User: The target is an acylphosphatase-like domain-containing protein from a marine metagenome.
Target sequence: MSKITRFVVKGHVQGVGFRWATREQALQRGLCGWVQNCSDGSVEVLAKGAENTLSSFKTWLWQGPSGSRVSEIHVTLKEEESVADTFYIR
Starting nanobody, the first parent, numbered straight along its chain: QVQLQESGGGLVQSGGSLRLSCAASRNISILVVVGWYRQAPGNQRELVASITTPGEIDYVDSVKGRFTISRDIAENTVYLQMNSLNPEDTAVYYCKGRRVIDGELVGYWGKGTQVTVSS

Here is the predicted structure of the unmutated complex.
């Protein structure tokens, strides 16, 4: 069963390679969606995939790449939304 | 390209077990996710179980506790152990693998193997 989940990652998460690391982790799990920097300093992620795979991906987001510090992750389940057949940085 | 071939299907009585194999023509590690799907007559093909490169495993609710997906990298094979089978599990079972090529997920399907569970 595929689900679509939005993550807003807060902390010291921009300028530390977070978006590139997120794309790598998503692709190696076969997740589709996107990641972007937000003007408030957070990183926003939309991911489509299976439930346990998304749960494991969320666990990785808490860790983040070396040099990052994640303080909060806000999670929202999304209804059907257009999602590309890949994972990209926007 | 990657070729996938399923085997291990057949006829089994209710309550029985089967083990399906999905053999890859290339190193199975290049597939970031491998899933088992099934299609009963008149139905859409549905995901049954999947395993990702880091090792995340997902099952559809109807098979949890009865089916187990596993991967053997040395044998280039993904397995689906199916226990406590019932007639509603009757379907053609397909293996699908996905690979990242130039930043895109590219899927490969096997040709399928028939599983028939008699009452």
């Amino acid at each position: 069963m595929s689900k679509i989940t939005r993550f807003v990652v807060k902390g010291h998460v921009q300028g530390v390679g977070f978006r590139w690391a997120t794309r790598e982790q998503a692709l190696q799990r076969g997740l589709c969606g996107w990641v972007q920097n937000c003007s408030d300093g957070s990183v926003e992620v939309l991911a489509k995939g299976a439930e346990n795979t998304l749960s494991s991906f969320k666990t990785w987001l808490w860790q983040g790449p070396s040099g990052s510090r994640v303080s909060e992750i806000h999670v929202t389940l999304k209804e059907e939304e257009s999602v590309a057949d890949t994972f990209y940085i926007r | 390209q990657v070729q996938l071939q399923e085997s291990g299907g057949g006829l089994v009585q209710s309550g029985g077990s089967l083990r399906l194999s999905c053999a890859a023509s290339r190193n199975i590690s290049i597939l970031v996710v491998v899933g088992w799907y099934r299609q009963a007559p008149g139905n859409q093909r549905e995901l049954v179980a999947s395993i990702t490169t880091p090792g995340e495993i997902d099952y559809v609710d109807s098979v949890k506790g009865r089916f187990t997906i596993s991967r053997d990298i040395a044998e280039n094979t993904v397995y689906l152990q199916m226990n406590s089978l019932n007639p509603e599990d009757t379907a053609v079972y397909y293996c699908k693998g996905r690979r990242v090529i130039d930043g895109e997920l590219v899927g490969y399907w096997g040709k399928g193997t028939q599983v028939t569970v008699s009452s």
Structures and binding effects alike are computed here, not measured: each verdict rests on how a structure prediction model judges the interface. The first step pairs Pro54Gly with Asp58Gln, both in CDR2. How does it do?

Model: Pro54Gly with Asp58Gln is predicted to weaken binding by a wide margin, so the parent is unchanged. In the parent, Pro54 rests against the target's Gln28 and Arg29. Asp58 touches the target's Ala50 and Asn52, and its side chain hydrogen-bonds to the backbone of Glu51, Asn52 and Thr53, and to Thr53 again. With the swaps, the model finds no placement it trusts. Glutamine is longer than aspartate and uncharged, which may not suit this spot, but the loss of proline could matter as much.

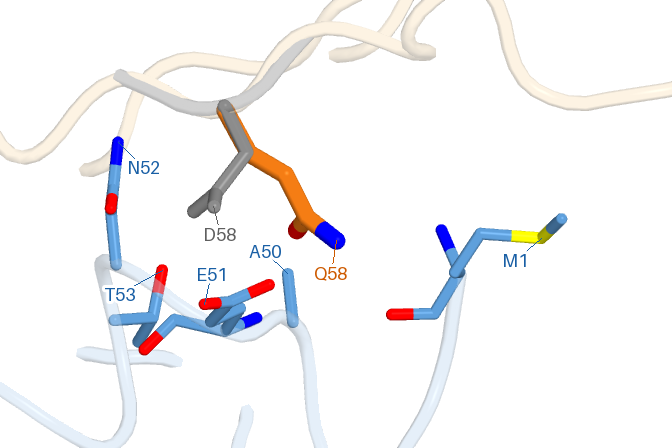
Asp58Gln laid onto the parent's pose, with the old side chain gray, the new one orange and the target's Met1, Ala50, Glu51, Asn52 and Thr53 blue. Throughout, dashed lines are the polar contacts of just the one model drawn; some don't hold up in repeat predictions, and the text doesn't count them.

User: Next, Asp58Trp together with Gly103Thr in CDR3?

Model: This pair comes out far behind in the prediction. Asp58 has the hydrogen-bonding role just described, while Gly103 offers a backbone hydrogen bond to the target's Thr86. Neither contact can be confirmed in the variant, whose pose is uncertain. Tryptophan is probably too bulky to stand in for a small, charged side chain, though the threonine may share the blame.

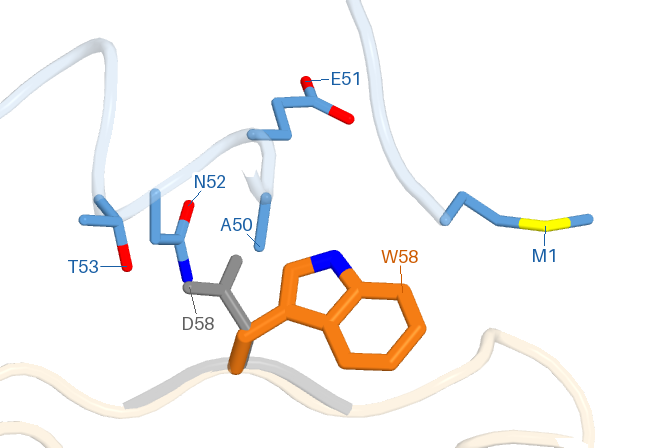
Asp58Trp laid onto the parent's pose, near the target's Met1, Ala50, Glu51, Asn52 and Thr53.

User: What if the charge at 58 is kept, with Asp58Glu, alongside Glu104Gln in CDR3?

Model: Predicted binding is much weaker again. Glu104 only grazes the target's Thr86 in the parent, so less seems to hang on it. Glutamate has aspartate's charge on a longer side chain, so charge alone is apparently not enough at 58; length may count too. The model offers no reliable pose to show where the new side chains go.

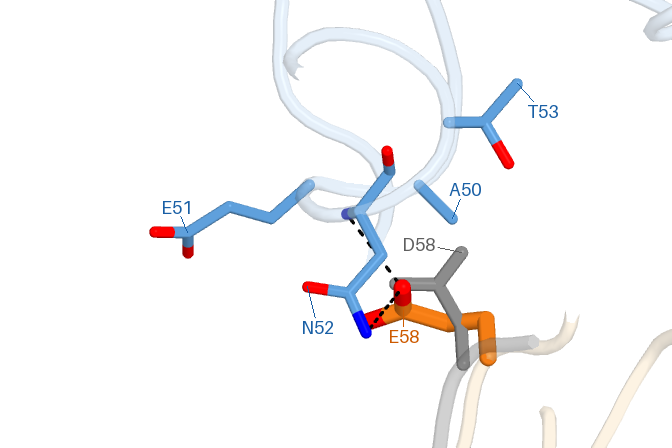
Asp58Glu beside the target's Ala50, Glu51, Asn52 and Thr53.

User: And Glu56Trp with Asp58Gly, both in CDR2?

Model: The modelled interaction gets much weaker. Glu56 forms a salt bridge with the target's Arg29, hydrogen-bonds to Ser56 and also leans on Thr53. Tryptophan cannot carry the negative charge that pairs with Arg29, and glycine has no side chain to replace Asp58's hydrogen bonds. Both losses plausibly hurt, and the resulting pose is not dependable.

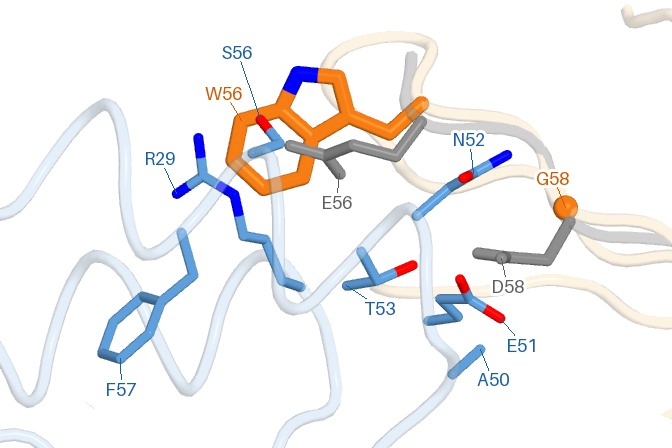
Glu56Trp and Asp58Gly laid onto the parent's pose, near the target's Arg29, Ala50, Glu51, Asn52, Thr53, Ser56 and Phe57.

User: Now Glu56Tyr with Gly103Ser, leaving Asp58 alone?

Model: This step is expected to reduce affinity sharply. Asp58 is untouched this time, so the trouble lies with one or both of the new swaps. Tyrosine is polar but lacks the negative charge that answers the target's Arg29, a likely part of the problem. What serine does near Thr86 is unclear, since the model commits to no pose.

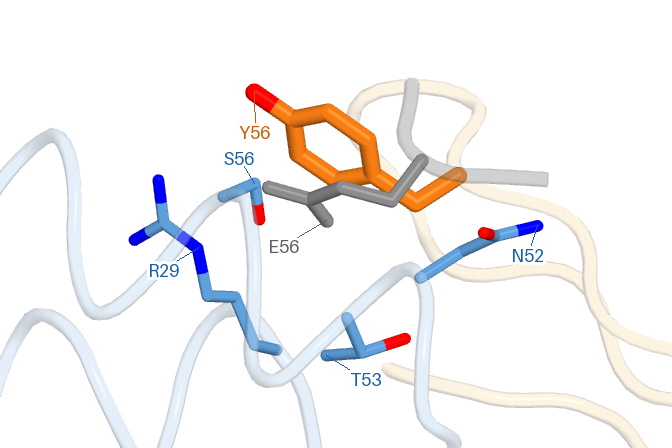
Glu56Tyr beside the target's Arg29, Asn52, Thr53 and Ser56.

User: Two CDR3 swaps next: Val100Ile and Glu104Asn?

Model: They come out behind in the prediction, plainly but less drastically than the steps before. Val100 sits against the target's Leu27, and Glu104 merely brushes Thr86. Isoleucine is just as greasy as valine and only slightly larger, so the contacts give no clear reason for the drop, and the variant's own pose is too uncertain to help.

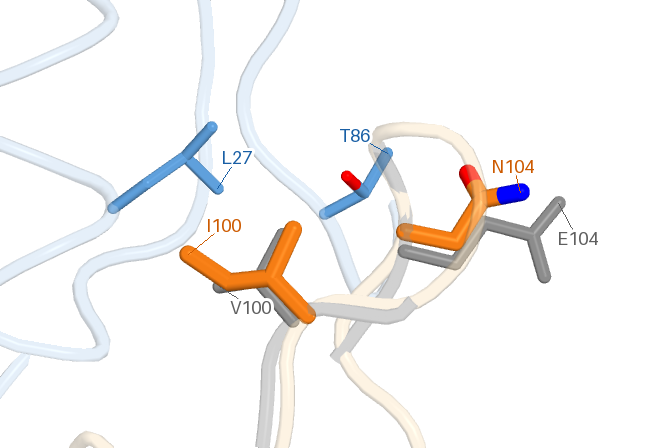
Val100Ile and Glu104Asn beside the target's Leu27 and Thr86.

User: On the same parent, Gly103Tyr with Glu104Arg?

Model: This pair is predicted to strengthen binding, a clear gain, and both swaps carry forward into a new parent. Tyr103 keeps the backbone hydrogen bond to the target's Thr86 and adds side-chain contact with Arg23 and Leu27, where glycine had nothing to offer. Arg104 still only skims Thr86. The tyrosine's broad aromatic ring is the likelier source of the gain, but the two were never separated.

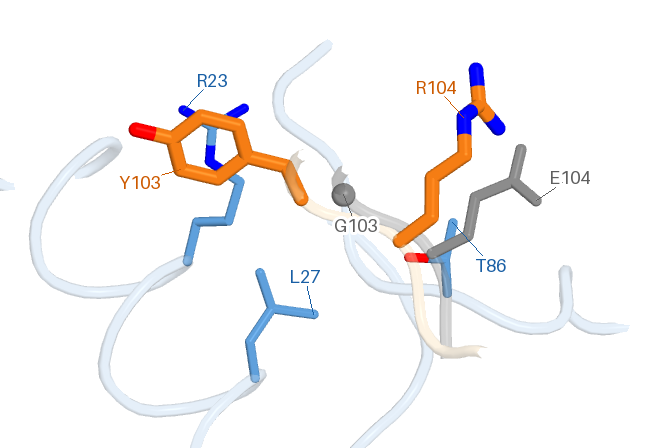
Gly103Tyr and Glu104Arg beside the target's Arg23, Leu27 and Thr86.

User: From that parent, Tyr103Leu with Leu105Ile?

Model: Predicted binding is far weaker, so Tyr103 and Leu105 stay. Leu105 lies against the target's Leu27 and Gly30, and isoleucine is similar in size and greasiness. Leucine at 103 keeps some nonpolar surface but loses the aromatic ring that met Arg23 and Leu27, which may be the larger loss. No confident pose emerges to settle it.

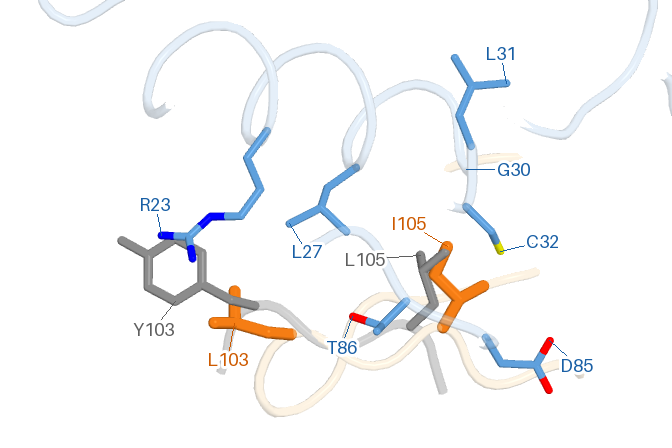
Tyr103Leu and Leu105Ile near the target's Arg23, Leu27, Gly30, Leu31, Cys32, Asp85 and Thr86.

User: Back in CDR2, how about Ile57Leu with Asp58Pro?

Model: The pair falls far behind in the prediction. Ile57 reaches the target's Asn52 through a backbone hydrogen bond, not through its side chain. Proline at 58 has no polar side-chain group to replace the aspartate's hydrogen bonds, a probable reason for the drop. Leucine's share cannot be read from an unreliable pose.

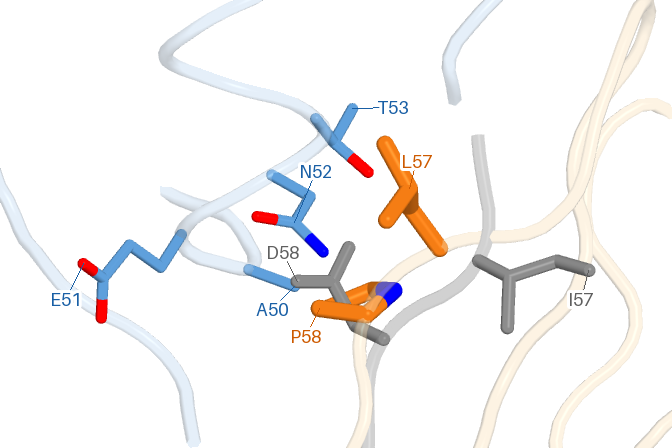
Ile57Leu and Asp58Pro laid onto the parent's pose, near the target's Ala50, Glu51, Asn52 and Thr53.

User: Then Val32Glu in CDR1 and Thr53Phe in CDR2?

Model: These swaps are expected to reduce affinity by a large amount. Val32 rests on the target's Gln28, which the binder's own Thr53 just touches. One swap puts a charge where a nonpolar side chain sat, and the other puts a large ring where a small one sat. Either could disturb the fit, and the model cannot place the result with confidence.

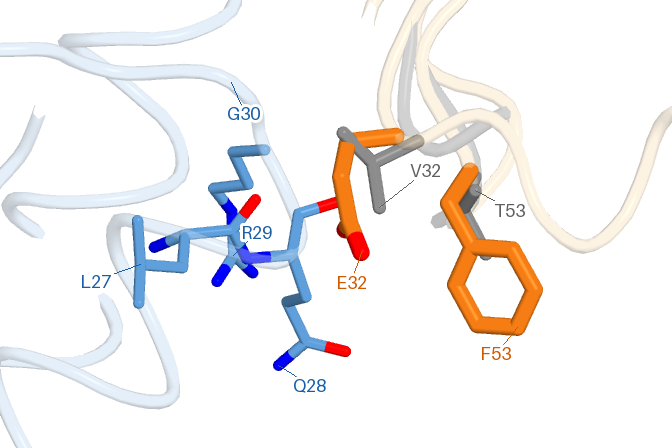
Val32Glu and Thr53Phe laid onto the parent's pose, near the target's Leu27, Gln28, Arg29 and Gly30.

User: Two conservative swaps next: Glu56Asp and Asp58Asn?

Model: Here the modelled interaction gets clearly stronger, and both swaps join the parent. Asp56 holds on to the salt bridge with the target's Arg29, the hydrogen bond to Ser56 and the contact with Thr53. Asn58 still touches Ala50 and Asn52 and still hydrogen-bonds to Asn52's backbone and to Thr53, but no longer to the backbone of Glu51 or Thr53. The contacts are, if anything, fewer, so they don't explain the gain.

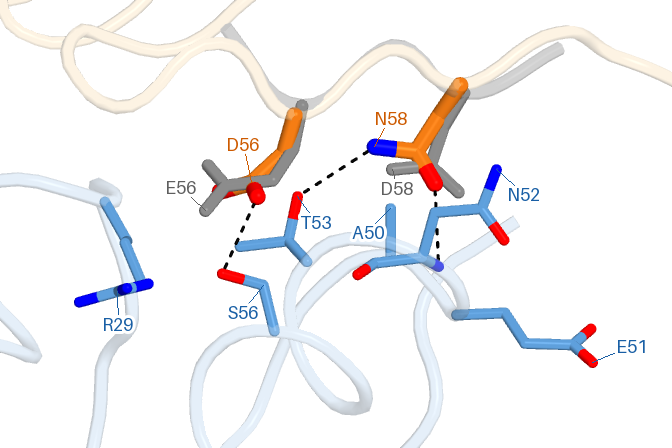
Glu56Asp and Asp58Asn beside the target's Arg29, Ala50, Glu51, Asn52, Thr53 and Ser56.

User: With that parent, Asp56Asn and Arg104Leu?

Model: Predicted binding drops steeply. Asparagine is close to aspartate in size but neutral, so it cannot keep the salt bridge with the target's Arg29; that is a reasonable suspect. Arg104 only grazes Asp85 and Thr86, yet its swap to leucine came along too, and the uncertain pose does not separate them.

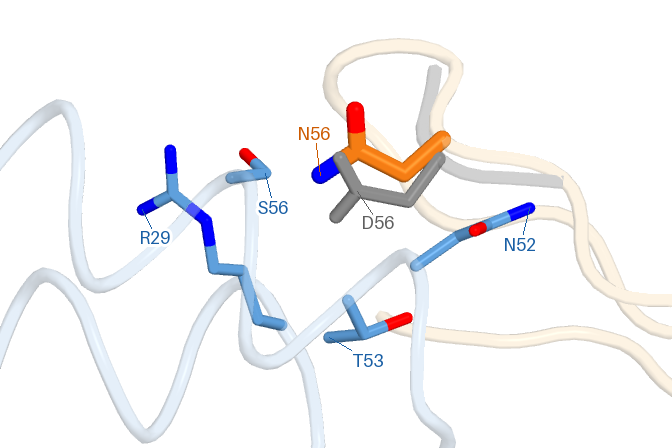
Asp56Asn laid onto the parent's pose, near the target's Arg29, Asn52, Thr53 and Ser56.

User: What about Val33Ala in CDR1 with Asp56Glu, which puts glutamate back at 56?

Model: It comes out far behind in the prediction, and the contacts don't say why. Glu56 recovers the salt bridge with the target's Arg29, the hydrogen bond to Ser56 and contact with Arg29, Thr53 and Ser56. Leu105 even gains a backbone hydrogen bond to Thr86. Residue 33 shifts only from brushing Gly30 to brushing Arg29. A good-looking contact list does not guarantee a good verdict.

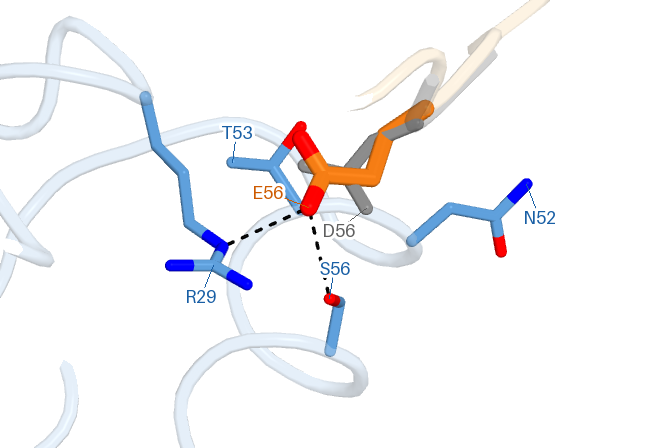
Asp56Glu beside the target's Arg29, Asn52, Thr53 and Ser56.

User: And Asn58Lys with Arg104Lys?

Model: The pair is predicted to weaken binding severely. Arg104Lys preserves a positive charge at a lightly used position, whereas Asn58Lys puts a long, charged side chain where a compact, neutral one was hydrogen-bonding to the target's Asn52 backbone and Thr53. The second change looks more disruptive, but no trustworthy pose confirms it.

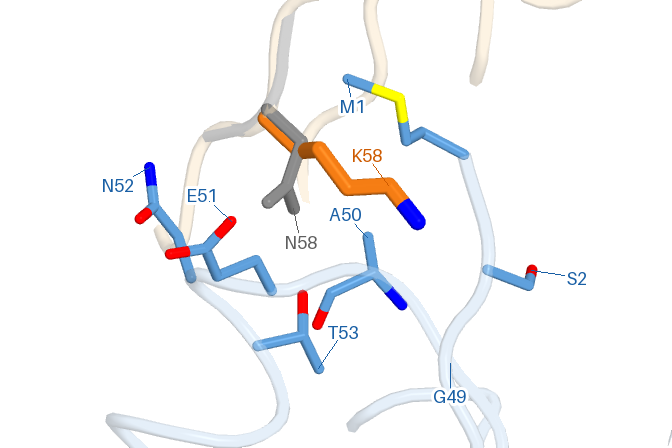
Asn58Lys laid onto the parent's pose, near the target's Met1, Ser2, Gly49, Ala50, Glu51, Asn52 and Thr53.

User: Asp56Ser with Tyr103Glu?

Model: A large loss in predicted binding follows. Serine is small and neutral, so it cannot pair with the target's Arg29 as Asp56 does. Glutamate lacks the ring that Tyr103 lays against Arg23 and Leu27. Either change could account for the fall, and the model has no firm pose for the two together.

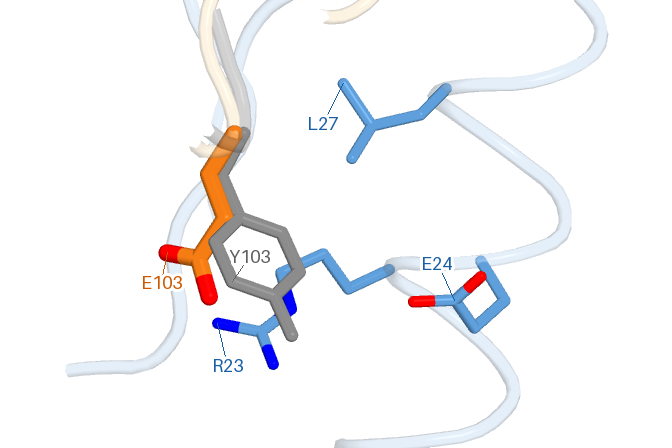
Tyr103Glu laid onto the parent's pose, near the target's Arg23, Glu24 and Leu27.

User: Two more in CDR2: Thr53Glu with Asn58Tyr?

Model: The modelled interaction becomes far weaker. The binder's Thr53 makes only a glancing contact with the target's Gln28, while Asn58 is well engaged. Tyrosine is much larger than asparagine, so crowding at 58 is a fair inference, though the added charge at 53 may also contribute. Once more the pose is unsure.

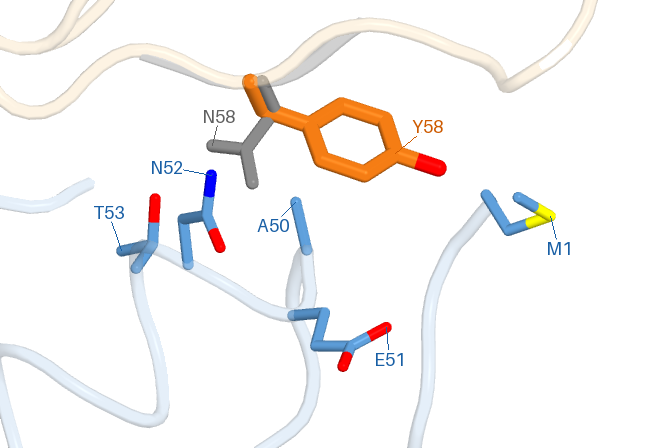
Asn58Tyr laid onto the parent's pose, near the target's Met1, Ala50, Glu51, Asn52 and Thr53.

User: Asp56Asn and Tyr103Leu have each appeared with other partners. What about the two together?

Model: Together they are expected to reduce affinity greatly. The charge facing the target's Arg29 and the ring against Arg23 and Leu27 both go, in line with the earlier falls. Even so, neither swap has been tried alone, and the model again gives no confident arrangement.

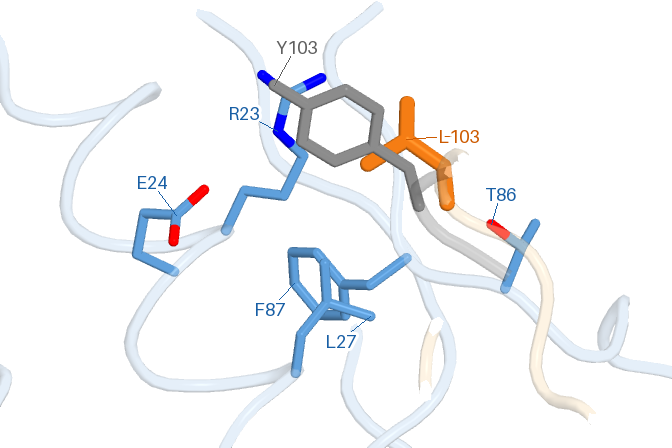
Tyr103Leu laid onto the parent's pose, near the target's Arg23, Glu24, Leu27, Thr86 and Phe87.

User: And Pro54Phe with Arg104Pro?

Model: Predicted binding is much weaker, and the parent stands. Pro54 lies against the target's Gln28 and Arg29; phenylalanine is nonpolar too, but far bulkier, and may not fit the same space. Proline at 104 also removes a charged side chain near Asp85 and Thr86. Without a reliable pose, the blame stays shared.

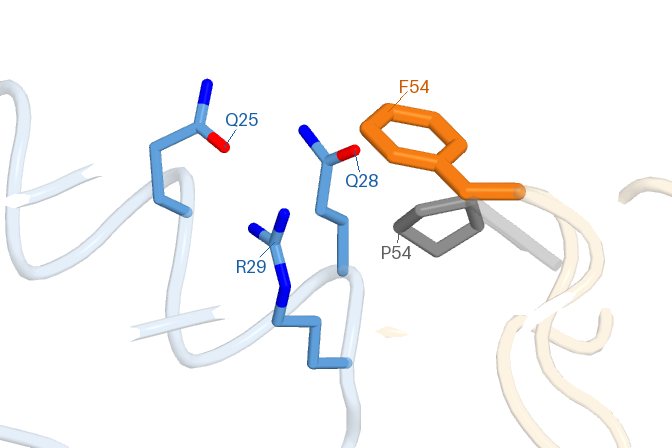
Pro54Phe laid onto the parent's pose, near the target's Gln25, Gln28 and Arg29.

User: So which design ends up best?

Model: The parent carrying Glu56Asp, Asp58Asn, Gly103Tyr and Glu104Arg. It is predicted to bind far more strongly than the starting design, with a confident modelled interface.
Best design: QVQLQESGGGLVQSGGSLRLSCAASRNISILVVVGWYRQAPGNQRELVASITTPGDINYVDSVKGRFTISRDIAENTVYLQMNSLNPEDTAVYYCKGRRVIDYRLVGYWGKGTQVTVSS

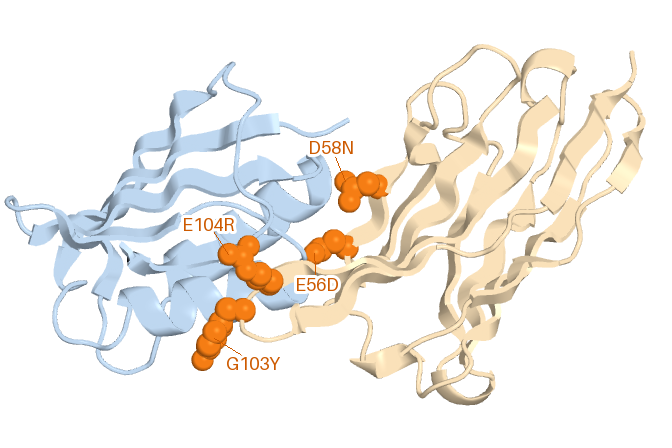
The whole complex, with the target pale blue, the binder pale orange and the side chains that differ from the start as orange spheres.

User: What does this target want from a binder?

Model: The predictions favor a short acid at 56, facing the target's Arg29. Aspartate is in the best design and glutamate served the start, while every neutral replacement appeared in a losing pair. At 58 they favor a compact side chain that can hydrogen-bond near Asn52 and Thr53: asparagine or aspartate, not glycine, proline or anything longer or bulkier.

At 103, tyrosine is favored for its reach to Arg23 and Leu27; leucine and glutamate both fell in its place. Nonpolar residues at 32, 54, 100 and 105 cover Gln28, Arg29, Leu27 and Gly30, and none of the replacements tried there came out ahead. Arg98 forms a salt bridge with Asp85 in the best design, but no step tests it. Position 104 touches little, so arginine's value there is unclear.

What to avoid, then, is losing the charge at 56, crowding 58 or stripping the ring from 103. Every step changed two residues at once, so these are well-supported suspicions, not isolated effects.